Side-chain replacements in a minibinder against adenylate cyclase

The target is adenylate cyclase from Alphaproteobacteria, possibly a single domain of it: MAKEIERKFLVRNDSWRQNVTSQTSLRQAYLSVDTDRSVRVRTSNNHSAKLTIKFGSGTITRDEFEYPIPHEDALEMIEFAQGNVIEKTRYTVDYHGFTWEIDVFEGAYRGLVIAEVEMQSETDQPRQPEWIGREVTGDRRYSNQALATERLVPERVHAISH

The starting minibinder has 82 residues: MKKKKKKLTKKQKEALERLRIFGYLFVVDDDYEPPPEPKNEEEAIKILKEVYEYLKKNPEKFSDYANEFKDEMEEYIKELSK

Every structure and every effect on binding reported here comes from computation, not experiment.

Mutant 1 makes the replacements K13H, K39N, N40Y and D64Q in the starting binder, and predicted binding is weaker. Q64 retains the aspartate's backbone hydrogen bond with target R12 and adds a bond to target D14, while binder Y65 loses its own bond to D14. The two neighbors may therefore compete for one partner. The other new residues make no steady target contact.

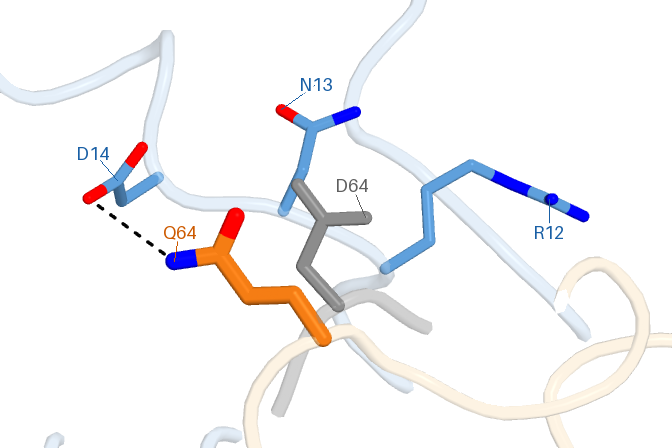
D64Q near target R12, N13 and D14, with the old side chain gray, the new one orange and target residues blue. Only one of the repeated predictions is pictured each time, with dashes for its possible hydrogen bonds; the text goes by what most predictions agree on, which may be fewer bonds.

With L25Q and D64N, computed binding goes down sharply. In the parent, still the starting design, L25 rests against target L112, and D64 meets target R12 and N13. The mutant cannot be placed reliably, so its contacts are unknown, but a polar amide plausibly suits L112 less well than leucine does.

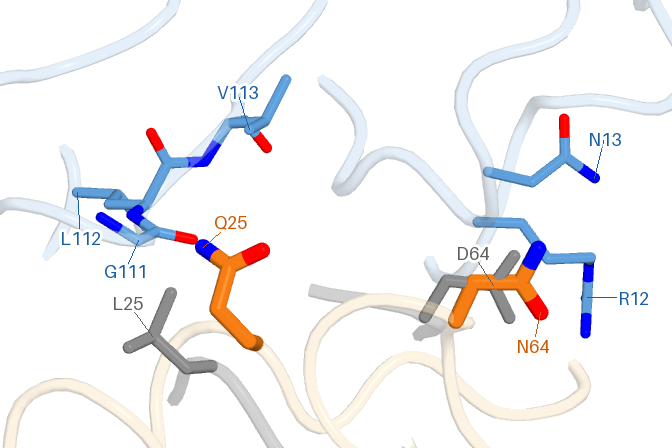
L25Q and D64N with target R12, N13 and L112.

Mutant 3 combines K5Y, R18V, Y24E and S63D and ranks far lower, with no dependable binding geometry. Valine cannot reproduce the hydrogen bonds from binder R18 to the backbone of target A108 and R110. Acids also appear where the parent meets target Y142 and R12, so the cause is not isolated.

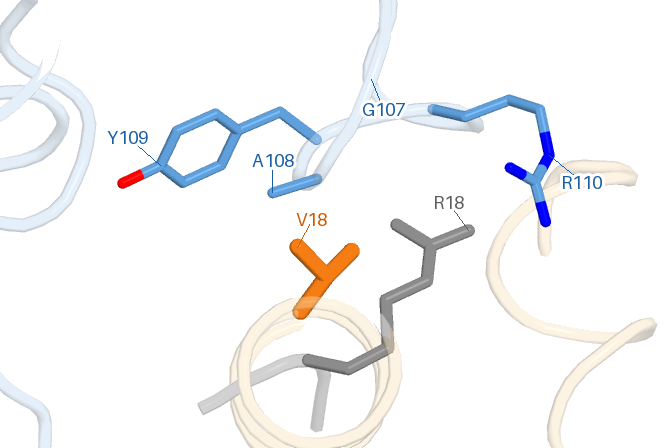
R18V laid onto the parent's pose, beside target G107, A108, Y109 and R110.

The combination of L16W, V27Y, V28A and D64Y is computed to be highly unfavorable, and the binder's position becomes uncertain. In the parent, V27 and V28 form backbone hydrogen bonds to target R134, and V28 also lies against target L10 and R12. Alanine offers less packing surface, while three new aromatic residues may crowd the interface.

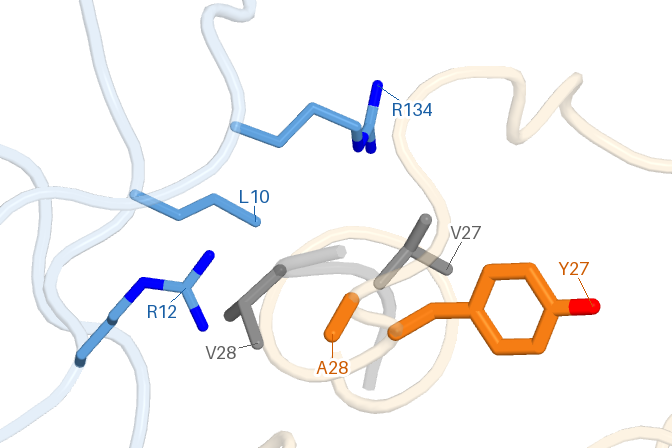
V28A and V27Y laid onto the parent's pose, with target L10, R12 and R134.

Mutant 5 carries I21A, Y24F, P38G and Y65F, and the modelled interface deteriorates severely, leaving no trustworthy pose. Alanine and glycine trim the side chains that met target Y109 and L152. Phenylalanine removes the hydroxyl from binder Y65, a residue that hydrogen-bonds to target N13, D14 and W16. Any of these losses could contribute.

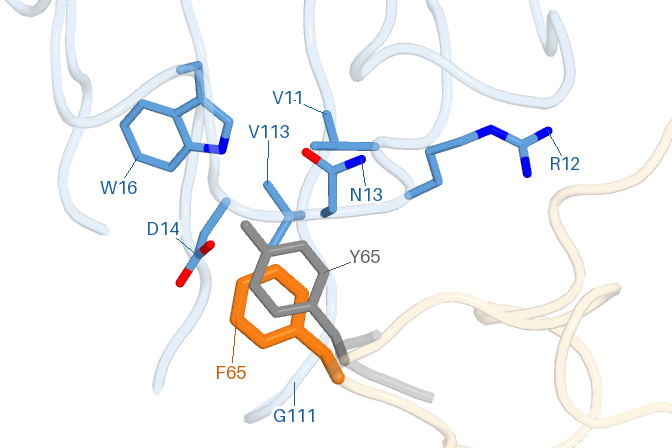
Y65F among target V11, N13, D14, W16 and V113.

For I21V, F26M, E41K and F69Q, predicted binding is stronger. V21 preserves the contact with target Y109, and M26 reaches target G111 and L112, whereas phenylalanine had no steady partner. Q69 engages target R110 more fully, although K41 gives up the contact with target V153. Flexible side chains may fit the target loop around G111 better than rigid rings, but no replacement is tested alone. This mutant becomes the parent.

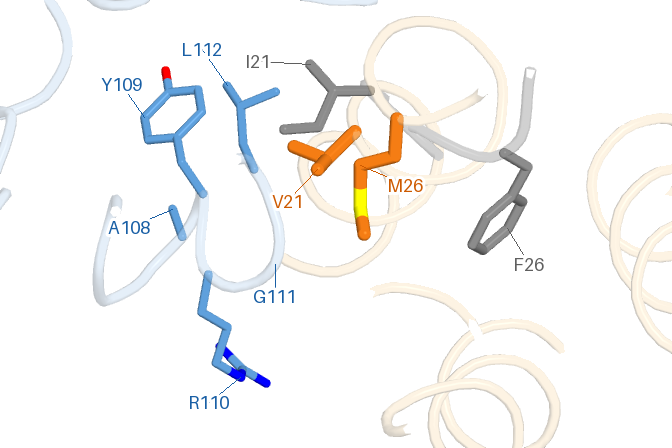
F26M and I21V with target Y109, G111 and L112, the old binder laid onto the new pose.

Mutant 7, with L16M and Y65S, ranks lower than this new parent. Binder Y65 lies across target V11, N13, D14, G111 and V113 and hydrogen-bonds to N13, D14 and W16. Serine reaches only G111, bonding to its backbone. Binder position 16 merely grazes target L152 either way, making the missing tyrosine the likelier cause.

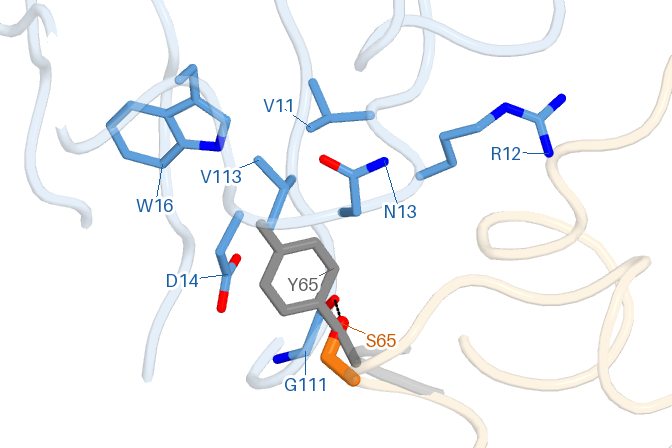
Y65S with target V11, N13, D14, W16 and G111.

Computed binding goes up with R20A and L55Y. Alanine forfeits the arginine's hydrogen bonds to the backbone of target A146 and E150 but stays against target L152. Meanwhile, binder L25 gains contacts with target Y109, L112 and L152, suggesting that a small residue at 20 lets the first helix settle onto this nonpolar patch. Y55 has no steady target contact, though an indirect contribution is possible. Both replacements are carried forward.

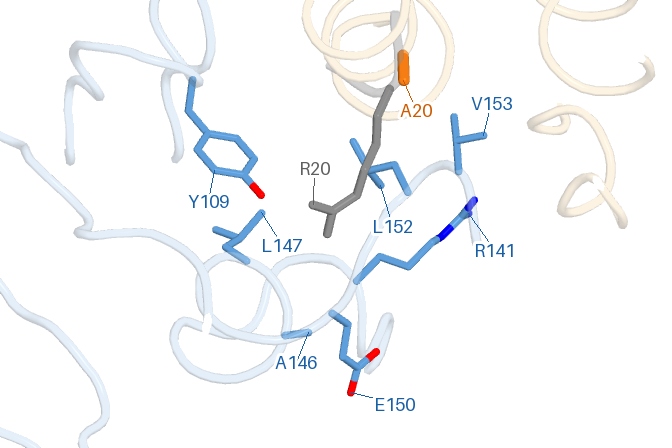
R20A near target Y109, A146, E150 and L152.

Mutant 9 introduces V21W, V27W, P34E and P38Y, and predicted binding is much weaker. W21 extends beyond target Y109 to L147 and L152, but binder L25 loses its contact with Y109. Y38 only brushes the target, where proline sat against target P154. The indole may gain its contacts at its neighbors' expense.

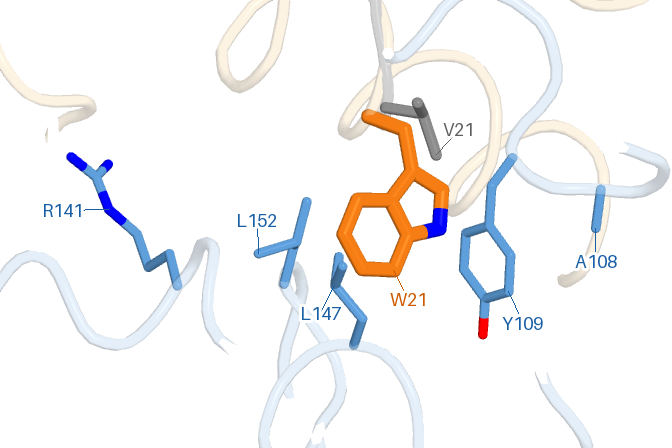
V21W among target Y109, L147 and L152.

The pair V21F and A44I ranks far below the parent. F21 adds target L112 and L152 to the valine's contact with Y109, while binder L25 loses Y109 and L112, and binder M26 loses L112. Position 44 trades target V153 for V157. As with tryptophan, a ring at 21 appears to displace L25, although neither replacement is examined alone.

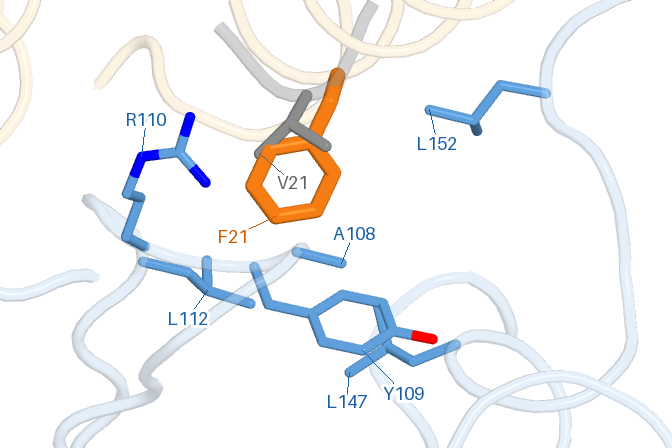
V21F among target Y109, L112 and L152.

With V27D and P38E, the modelled interface deteriorates greatly and the binder shifts. D27 keeps its backbone hydrogen bond to target R134, but binder V28 loses its own, and E38 retains little of the proline's contact with target P154. A flexible, charged side chain probably substitutes poorly for that compact, nonpolar pairing.

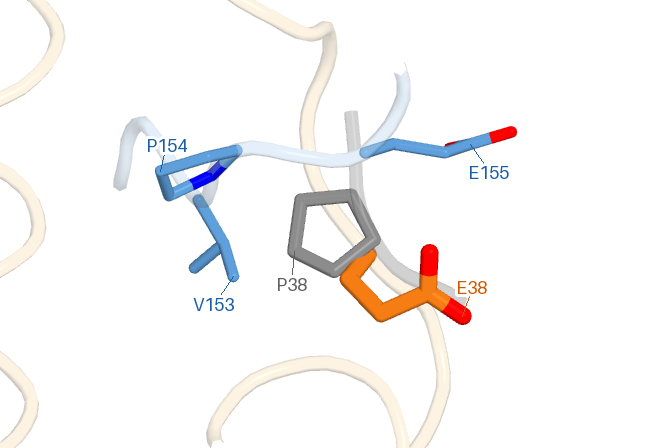
P38E beside target V153, P154 and E155, the old binder laid onto the new pose.

Mutant 12 pairs V28N with Y65F and is computed to be unfavorable. F65 preserves most of the ring's packing but none of the hydrogen bonds to target N13, D14 and W16, which points to a role for the hydroxyl. N28 still meets target L10 and R134 but loses R12, so it may share responsibility.

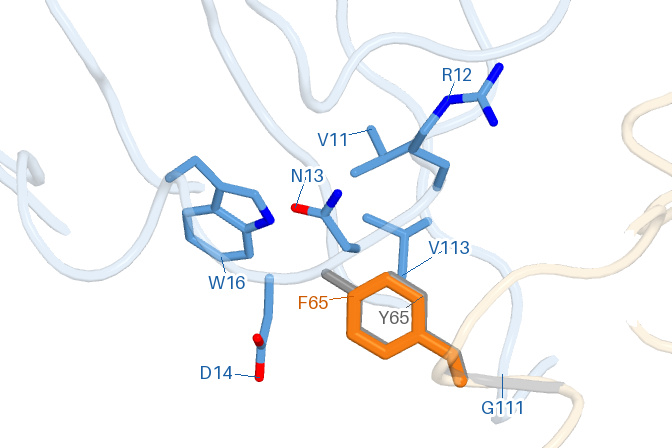
Y65F with target V11, R12, N13, D14 and W16.

P38K, Q69T, E72D and Y76F together send computed binding steeply down, and no reliable complex emerges. In the parent, Q69 hydrogen-bonds to the backbone of target R110, E72 forms a salt bridge with that arginine, and Y76 skims it. The shorter threonine and aspartate may not reach, and the proline facing target P154 is also removed.

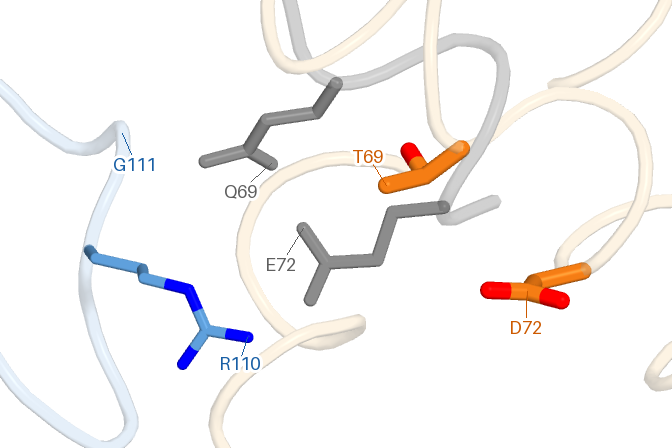
Q69T and E72D laid onto the parent's pose, near target R110 and G111.

Mutant 14 contains A20M, L25M, N40Q and D64A, and its predicted binding is far weaker. M20 meets target V153 instead of L152, and M25 keeps target Y109 and Y142 but loses L112, L152 and the backbone bond to Y142. A64 preserves the aspartate's contacts, and position 40 stays peripheral. Disturbed packing along the first helix is thus the likeliest explanation.

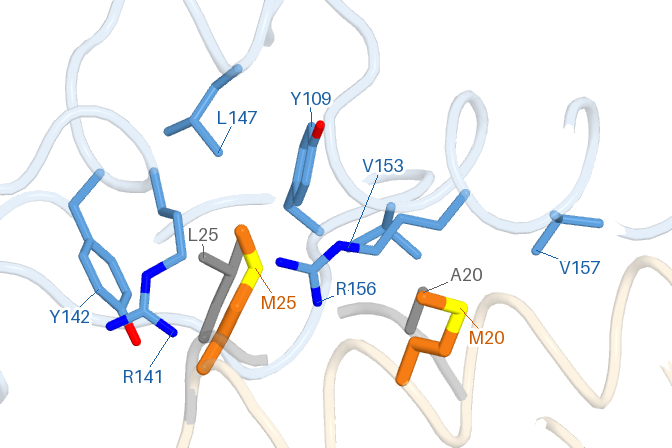
L25M and A20M with target Y109, Y142 and V153.

With K6R, K13E, V51I and Q69M, the modelled interface improves. The replaced residues' contacts do not explain this: R6 only grazes target R156, E13 and I51 have no steady partner, and M69 loses the glutamine's bond to target R110. Elsewhere, binder Y24 gains target R141 and L152, and binder L25 gains R141, while positions 26 to 28 lose some contacts. All four replacements enter the parent.

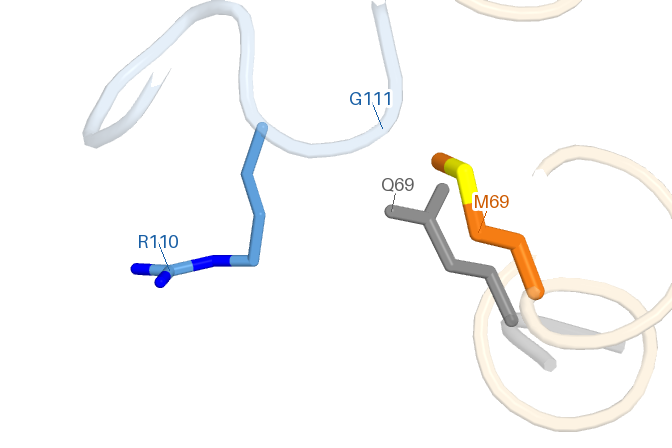
Q69M beside target R110 and G111.

Mutant 16, with Y24E and M26Y, ranks far lower. E24 exchanges the tyrosine's contact with target L152 for salt bridges to target R141 and R151, and Y26 adds hydrogen bonds to the backbone of target Y109 and R110. However, the binder moves, and its L25 leaves target L112 and L152. The new polar contacts apparently cannot offset the lost nonpolar packing.

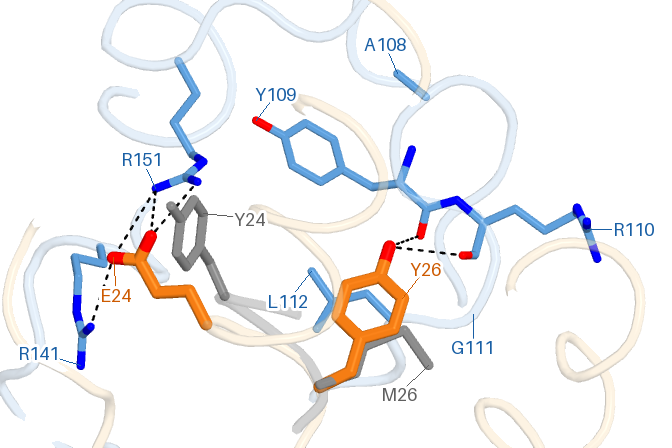
Y24E and M26Y with target Y109, R110, L112, R141 and R151.

The best design is mutant 15, which ranks far higher than the start and has a confidently predicted interface. It carries K6R, K13E, R20A, I21V, F26M, E41K, V51I, L55Y and F69M: MKKKKRKLTKKQEEALERLAVFGYLMVVDDDYEPPPEPKNKEEAIKILKEIYEYYKKNPEKFSDYANEMKDEMEEYIKELSK

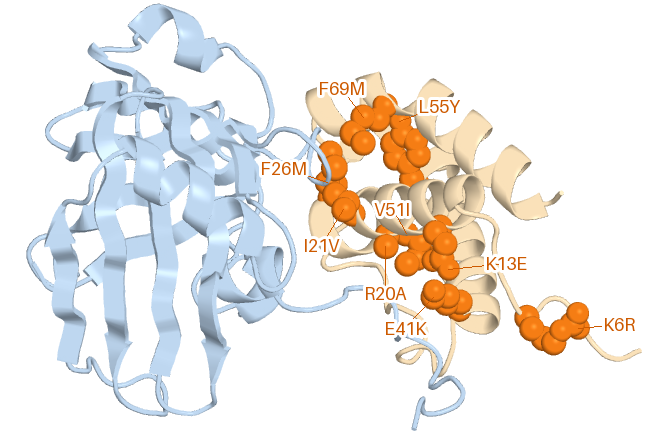
The whole final complex, with the target pale blue, the binder pale orange and side chains that differ from the start as orange spheres.

The predictions favor a closely fitted, largely nonpolar face on the binder's first helix: a small A20 and an aromatic Y24 against target L152, a compact V21 against target Y109, a flexible M26 at target G111, and L25 spanning target Y109, L112, R141, Y142 and L152. They also favor tyrosine at binder position 65, with its ring against target V11 and V113 and hydrogen bonds to target N13, D14 and W16. Binder R18 and D64 add bonds to the target backbone, while binder P38 and A44 offer small nonpolar surfaces to target P154 and V153.

Because every mutant combines replacements, these individual preferences remain inferences. The predictions argue against aromatic bulk at binder position 21, replacing L25 or P38, removing the ring or hydroxyl of Y65, and adding polar contacts at the cost of the packing around L25.